# Nanobody substitutions against a Robertkochia four helix bundle protein

Target, a four helix bundle protein from Robertkochia: MNHLEIKSFEFSLNIVKFCKGLATEQKEYIISKQLLKSGTAIGANYREAAYAESRADFIHKMCISQKECNETIYWLDILQRSNDYDEEFQKQLKEEATVLMKLISKTILTAKRNRKAQKI

Starting nanobody, numbered sequentially along the chain: QVQLQESGGGLVQAGGSLRLSCAASGRTDSLGVMAWFRQTPGKEREFVAAIRLSSGSTLYADSVKGRLTISRGNAKNTVSLQMNVLKPDDTAVYYCAAKDEGFPGWFPYWGQGTQVTVSS

Predicted starting complex, target first:
């Protein structure tokens, strides 16, 4: 089973749950929308990358997933310093996003190395 | 060392149906995913649908959801694409693609393509 596929989907579910709570309980509508969008896009772009037509296409789509993960971490960092809503869940999401960032980055590096090695 | 052969293309009027087939031959023991892509002249090749051979689990591009159905064929390592309510925009060369079980990235094996033309 693919760790990145499972972790990115589960993260998306957690992001949805957290962002709903942030919007309904804190009336925070701006960061919650941004976080929801970027946080769920990580898995969505990974899913597209798994069906990429080429190595170059795969790397491109994975880089988009990486960008979304980086943006997600940024919003979580802002919330951590500006909103104490469900601090335990915020810490969990930050840890999950950090794990995803490491996995995505390793995947991109591996794909780039295989590209240079070329099938000869 | 996997060869893919598409069949079933042709000319059809808008609103009509076609069924495409693809058979894999050669070193197919490790094949895990088969897919359809399509390409119109002057545009990039785009993903249409994929199926995991072991489970039958499917994925569709949003543009074809509800109209095109990928399924495993009667013979091993054969897939089909049922195309219903065809539109002129569906006119393209349809390519079969495949990759090995457990390969997380792109599709290395491709067929020669079969032309689908939808007249108005």
């Amino acid at each position: 089973m693919n760790h990145l596929e499972i972790k990115s989907f589960e993260f998306s579910l957690n992001i949805v749950k957290f962002c709903k709570g942030l919007a309904t309980e804190q009336k925070e509508y701006i960061i919650s929308k941004q976080l929801l969008k970027s946080g769920t896009a990580i898995g969505a772009n990974y899913r597209e990358a798994a069906y990429a037509e080429s190595r170059a296409d795969f790397i491109h789509k994975m880089c988009i997933s990486q960008k979304e993960c980086n943006e997600t971490i940024y919003w979580l960092d802002i919330l951590q310093r500006s909103n104490d809503y469900d601090e335990e869940f915020q810490k969990q999401l930050k840890e999950e996003a950090t794990v995803l960032m490491k996995l995505i980055s390793k995947t991109i590096l591996t794909a780039k190395r295989n590209r240079k090695a070329q099938k000869i | 060392q996997v060869q893919l052969q598409e069949s079933g293309g042709g000319l059809v009027q808008a609103g009509g149906s076609l069924r495409l087939s693809c058979a894999a031959s050669g070193r197919t023991d490790s094949l895990g995913v088969m897919a359809w892509f399509r390409q119109t002249p002057g545009k990039e090749r785009e993903f249409v649908a994929a199926i995991r051979l072991s489970s039958g689990s499917t994925l569709y591009a949003d543009s074809v959801k509800g109209r095109l159905t990928i399924s495993r064929g009667n013979a091993k390592n054969t897939v089909s694409l049922q195309m219903n309510v065809l539109k002129p925009d569906d006119t393209a060369v349809y390519y079969c693609a495949a990759k090995d079980e457990g390969f997380p990235g792109w599709f290395p094996y491709w067929g020669q393509g079969t032309q689908v033309t939808v007249s108005s």

All structures and binding outcomes here are computed predictions, not measurements.

## R52Y and L59Y

Do R52Y and L59Y together hurt the binder's predicted binding?

Result: No, they help, and the variant becomes the incumbent. In CDR2, R52 only grazes target Y51, whereas Y52 hydrogen-bonds to it. Y59 rests against target R47 and Y51, as the leucine does. The new hydrogen bond may contribute, but this variant cannot separate the two substitutions.

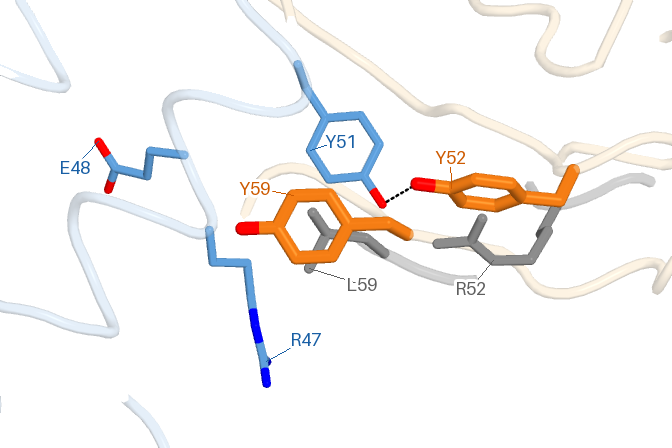
R52Y and L59Y beside target R47, E48 and Y51, with old side chains gray, new ones orange and target residues blue. Each close-up shows one of several predicted models, with close polar atoms joined by dashes; only those that persist from model to model count as bonds in the text.

## K99A

After K99A, how well is the binder expected to bind?

Result: Far less well. K99, in CDR3, hydrogen-bonds to the backbone of target A50, and the alanine variant has no reliably modelled binding position. A methyl side chain cannot make that bond, which may explain the loss.

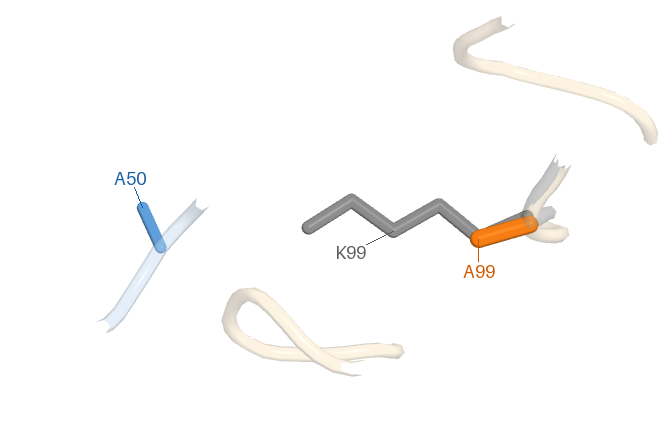
K99A near target A50, with the variant laid onto the earlier design's pose.

## G105V

How does G105V change predicted binding?

Result: It erodes binding. G105, in CDR3, lightly brushes target A49, A50, A52 and F58. With valine, the binder's placement becomes uncertain. The loop may need glycine's small size or its unusual backbone freedom.

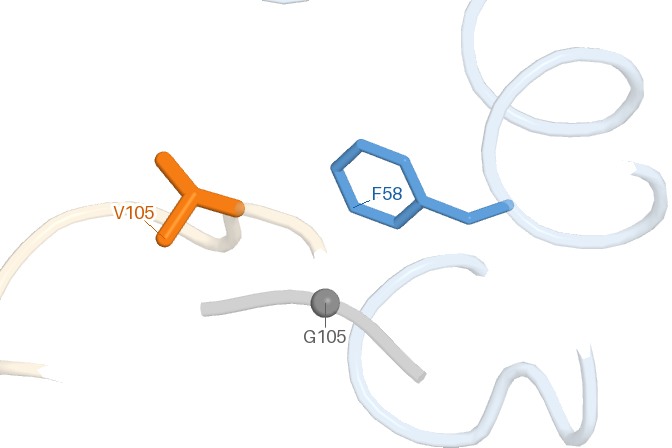
G105V beside target F58.

## G105S

Is G105S a help, a hindrance or neither for predicted binding?

Result: A large hindrance. Glycine's light contacts again give way to an uncertain complex. Serine is smaller than valine yet fares worse, so bulk alone seems not to be the explanation.

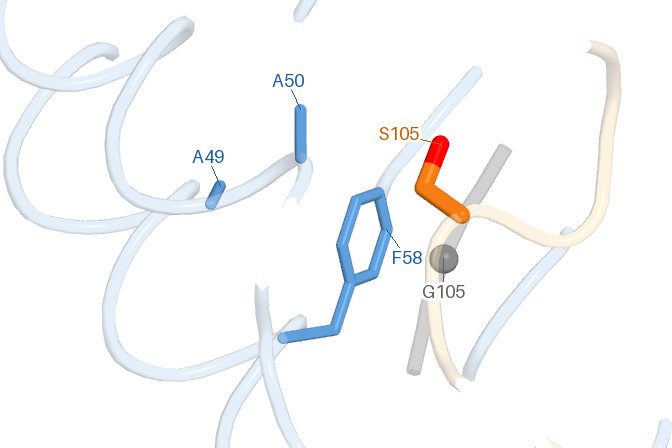
G105S beside target A49, A50 and F58.

## F103L

True or false: are the F103L variant and the incumbent predicted to bind about equally?

Result: False; the variant is predicted to bind far worse. F103, in CDR3, has no consistent contact with the target, yet the leucine variant cannot be placed with confidence. Contacts do not explain this, though the ring might support the loop's shape.

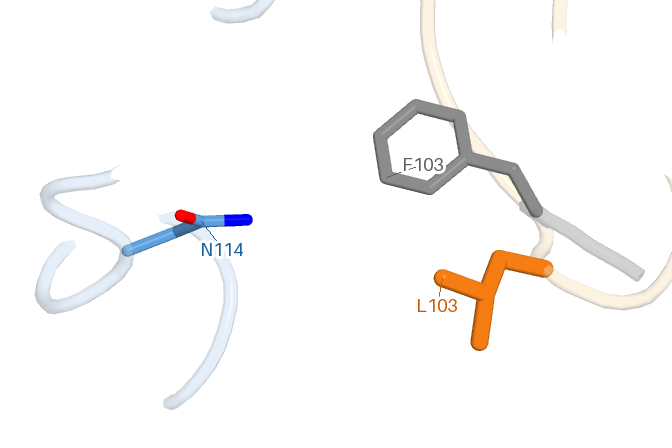
F103L and target N114, with the variant laid onto the earlier design's pose.

## Y59N and W106F

Are Y59N and W106F together positive, negative or null for predicted affinity?

Result: Strongly negative. In the incumbent, Y59 lies against target R47 and Y51, while W106 in CDR3 covers target A52, S54, R55 and F58. The variant yields no dependable complex. Both substitutions shrink a contacting side chain, and either could be responsible.

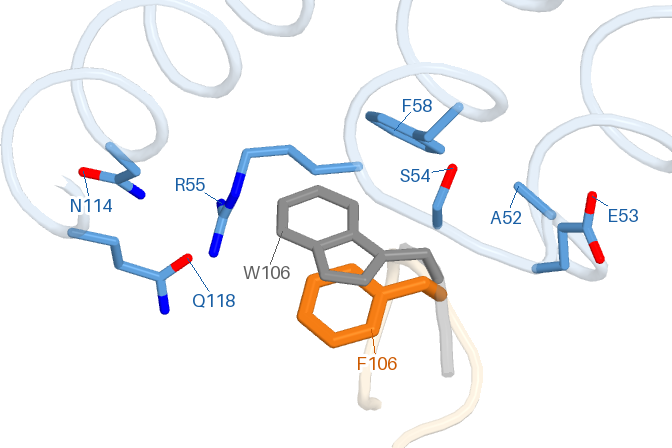
W106F with target A52, E53, S54, R55 and F58 among the residues drawn.

## P104A

Does P104A hurt predicted binding?

Result: No, it helps, and the variant becomes the incumbent. P104, in CDR3, skims target A49, A50 and F58, and alanine just as lightly skims target N2, Y46, A50 and F58. With no firm new contact, the gain may come from releasing proline's constraint on the backbone.

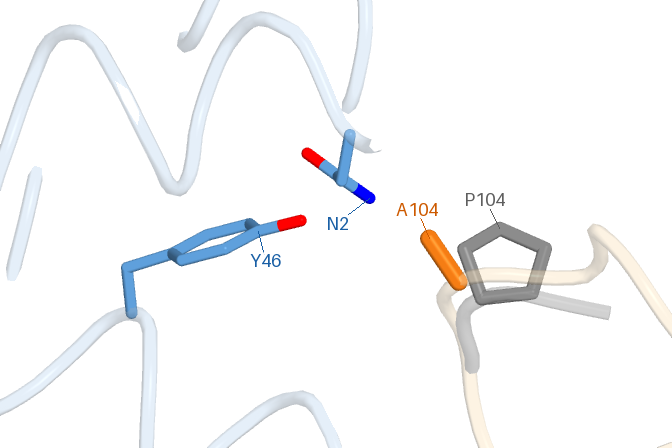
P104A beside target N2 and Y46.

## A50W and G105V

After A50W and G105V, how well is the binder expected to bind?

Result: Less well. The binder's A50, in CDR2, sits against target Y51, as does the replacement tryptophan. V105 retains only a faint touch on target F58.

The binder also shifts. Its framework F47 moves from target Y51 to E53, its F37 loses target E53, and its Y59 loses target Y51. Its F103 now meets target N2, and its A104 backbone hydrogen-bonds to target Y46. Added bulk may force this rearrangement, but G105V is unfavorable alone, so the effect of A50W is unclear.

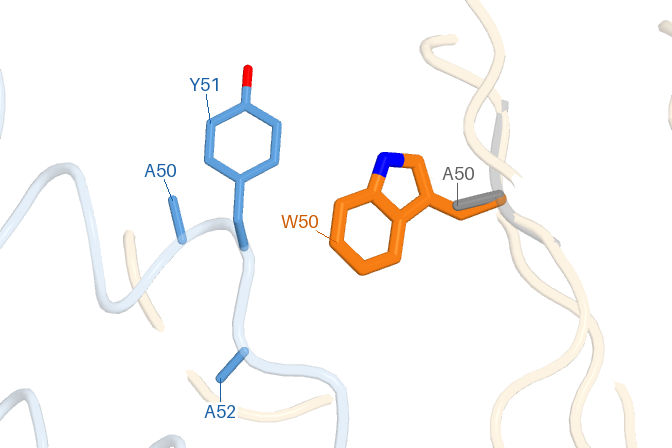
A50W near target A50, Y51 and A52, with the old binder laid onto the new pose.

## Y59L

What does Y59L do to predicted binding?

Result: It erodes binding sharply. Y59 leans on target R47 and Y51, and restoring leucine leaves no trustworthy arrangement. A flat aromatic ring may suit those arginine and tyrosine side chains better. Leucine does reach both in the starting design, so its effect may depend on the other substitutions.

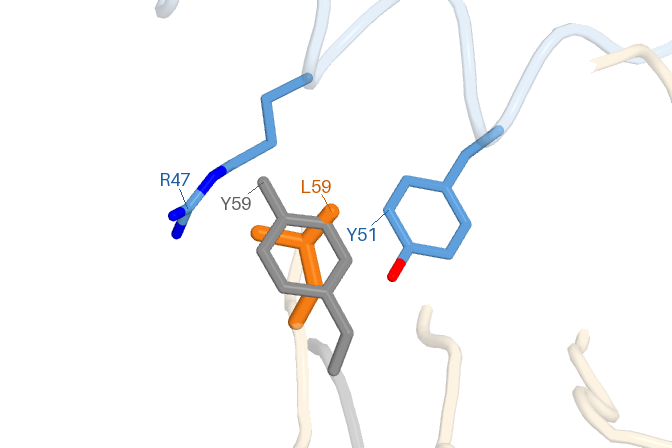
Y59L beside target R47 and Y51.

## Y52R and W106Y

What is the verdict on Y52R with W106Y: help, hindrance or neither?

Result: A large predicted hindrance. The pair replaces both the tyrosine that hydrogen-bonds to target Y51 and the tryptophan that spans target A52, S54, R55 and F58. No convincing complex emerges, and neither substitution can be singled out.

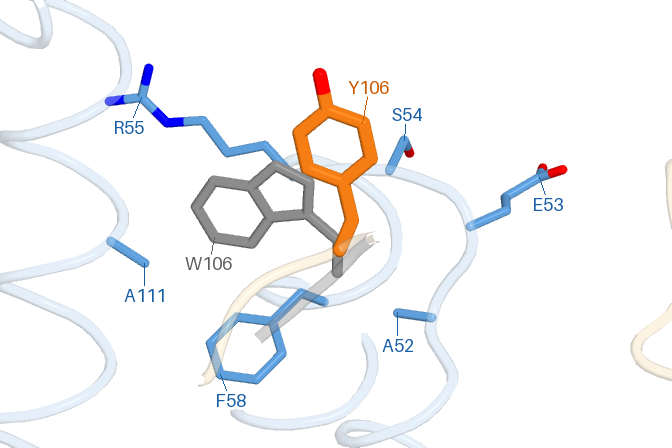
W106Y near target A52, E53, S54, R55, F58 and A111, with the variant laid onto the earlier design's pose.

## Y52W

The Y52W variant and the incumbent are predicted to bind about equally: true or false?

Result: False; the variant is predicted to bind worse. Tryptophan presses against target Y51 but lacks the hydrogen bond that Y52 makes to it. This suggests that tyrosine's hydroxyl is worth more here than a larger ring.

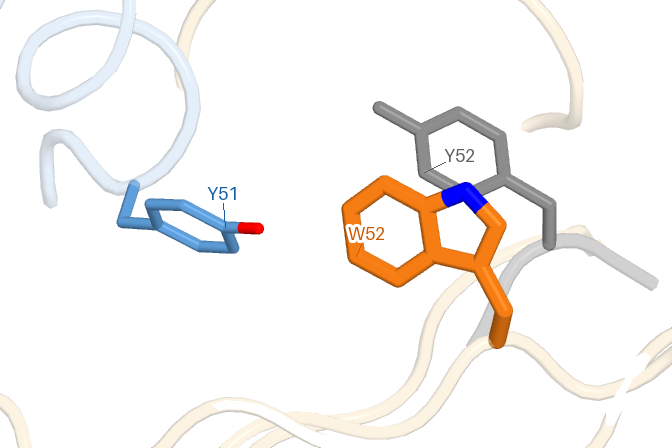
Y52W beside target Y51.

## A104Y

Does A104Y rate as positive, negative or null for predicted affinity?

Result: Strongly positive, and the variant becomes the incumbent. Where alanine makes only glancing contacts, Y104 packs against target Y46 and A50 and hydrogen-bonds to the backbone of Y46. Tyrosine seems to fill unused space along this helix, offering both a broad surface and a polar anchor.

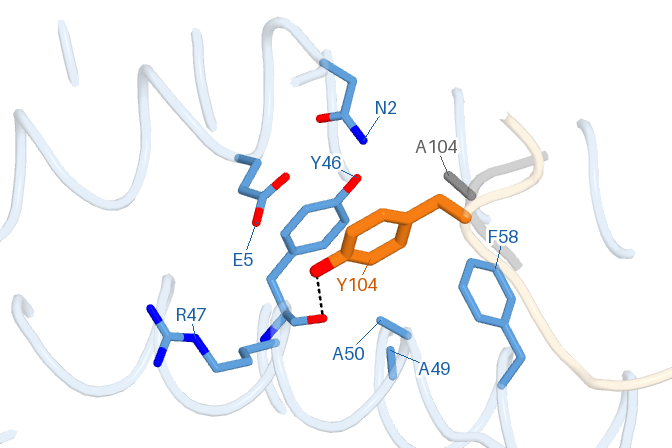
A104Y with target Y46, R47, A49, A50 and F58 among the residues drawn.

## K99R

Does K99R hurt predicted binding?

Result: Yes, badly. Arginine keeps lysine's hydrogen bond to the backbone of target A50, and the binder's Y104 even gains contact with target F58. These contacts do not account for the drop; the broader tip of arginine may simply fit less well.

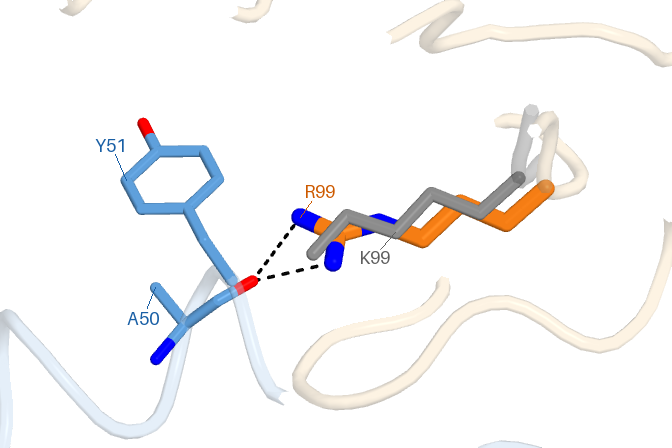
K99R beside target A50 and Y51.

## Y104P and W106Y

After Y104P and W106Y, how well is the binder expected to bind?

Result: Far less well, with no credible placement on the target. Proline cannot reproduce Y104's side-chain bond to target Y46, and tyrosine offers less surface than W106 to target A52, S54, R55 and F58. Both could contribute.

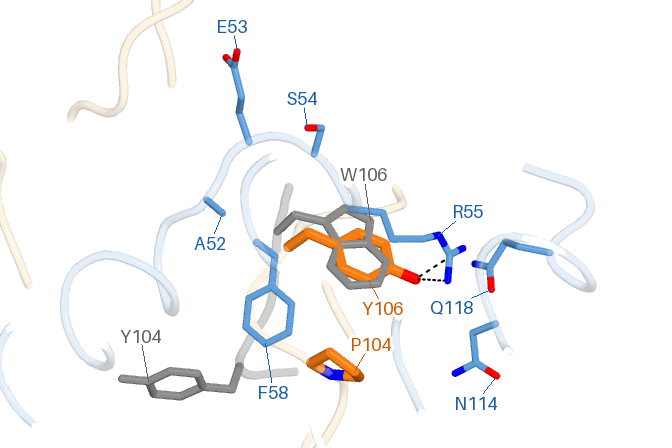
Y104P and W106Y with target A52, E53, S54, R55 and F58 among the residues drawn.

## Y52M and Y104L

How do Y52M and Y104L change predicted binding?

Result: They erode it greatly. In the incumbent, Y52 both hydrogen-bonds to and packs against target Y51, which methionine hardly reaches. L104 only brushes target N2, Y46, A50 and F58, without tyrosine's hydrogen bond. Hydrophobic character alone appears insufficient, though each substitution's share is unknown.

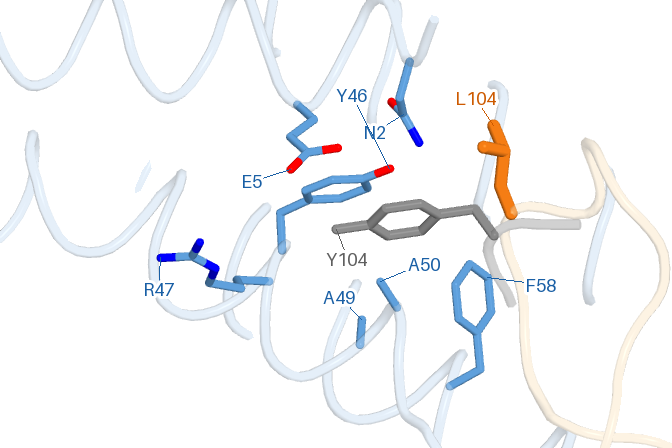
Y104L with target N2, Y46, A50 and F58 among the residues drawn.

## Y104D

Is Y104D a help, a hindrance or neither for predicted binding?

Result: A hindrance. Aspartate hydrogen-bonds to target N2 but gives up tyrosine's backbone bond to target Y46 and its packing against Y46 and A50. The new polar contact apparently cannot make up for them.

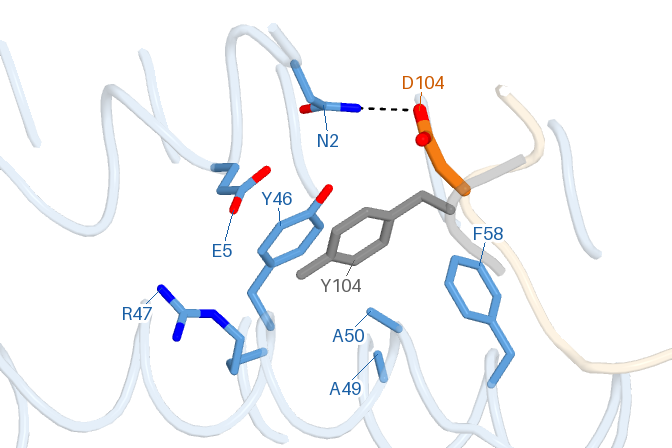
Y104D with target N2, Y46, A50 and F58 among the residues drawn.

## W106Y

True or false: is the W106Y variant predicted to bind about as well as the incumbent?

Result: False; it is predicted to bind far worse. Tyrosine still meets target A52, S54, R55 and F58, while the binder's Y52 stops packing against target Y51. Tryptophan's larger ring system may fill this site more completely and steady the rest of the interface.

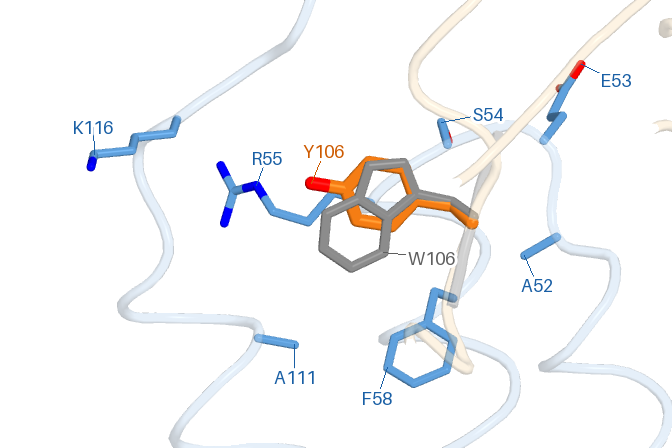
W106Y with target A52, S54, R55 and F58 among the residues drawn.

## G105A

Is G105A positive, negative or null for predicted affinity?

Result: Strongly negative. Glycine lies close to target A49, A50 and F58, and one added methyl group leaves the complex uncertain. Taken with valine and serine, this suggests the loop needs a residue with no side chain here.

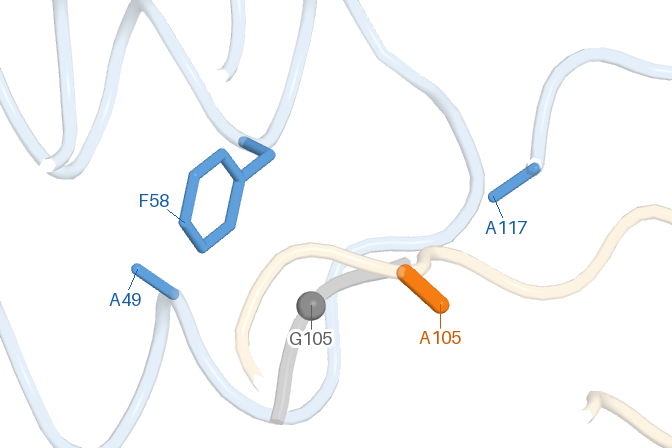
G105A with target A49, F58 and A117.

## Y59L with Y104 present

Does Y59L hurt predicted binding when the binder carries Y104?

Result: Yes, severely. Removing the ring that lies against target R47 and Y51 again leaves the binder without a reliable position. The contacts made by Y104 do not appear to compensate.

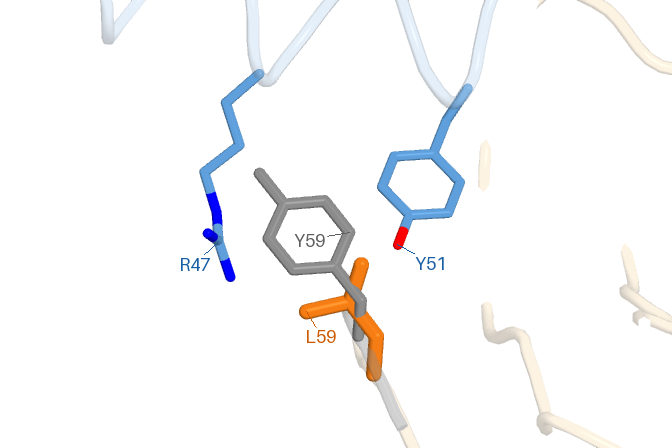
Y59L next to target R47 and Y51.

## The resulting design

The best design overall is the A104Y variant, which differs from the start by R52Y, L59Y and P104Y. It is predicted to bind far better than the starting nanobody, and its modelled interface is moderately confident.

Its sequence is: QVQLQESGGGLVQAGGSLRLSCAASGRTDSLGVMAWFRQTPGKEREFVAAIYLSSGSTYYADSVKGRLTISRGNAKNTVSLQMNVLKPDDTAVYYCAAKDEGFYGWFPYWGQGTQVTVSS

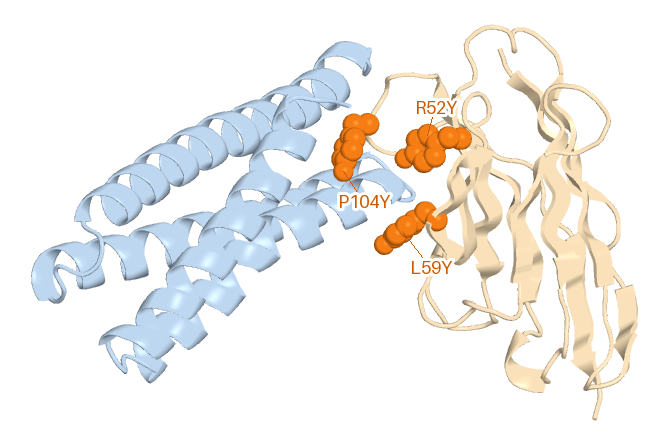
The whole final complex, with the target pale blue, the binder pale orange and side chains that differ from the start as orange spheres.

## What does this target want from a binder?

The predictions favor aromatic side chains around target Y51, which meets the binder's F47, A50, Y52, Y59 and F107. Tyrosine is preferred at binder position 52, apparently for its hydrogen bond, and at 59, where it also covers target R47.

In CDR3, they favor lysine at 99, bonded to the backbone of target A50, and tyrosine at 104, which packs against target Y46 and A50 and bonds to the backbone of Y46. Glycine is preferred at 105, and tryptophan at 106 against target A52, S54, R55 and F58. Phenylalanine at 103 is worth keeping despite its lack of steady contact.

The binder's F107 also makes a backbone-to-backbone hydrogen bond with target A52, and its framework F37 and W110 rest on target E53. These positions are never varied, so their preferences are untested.

The predictions argue against adding a side chain at 105, shrinking the rings at 59 or 106, and giving up the tyrosines at 52 or 104. Even conservative substitutions such as K99R, F103L and W106Y are predicted to weaken binding greatly.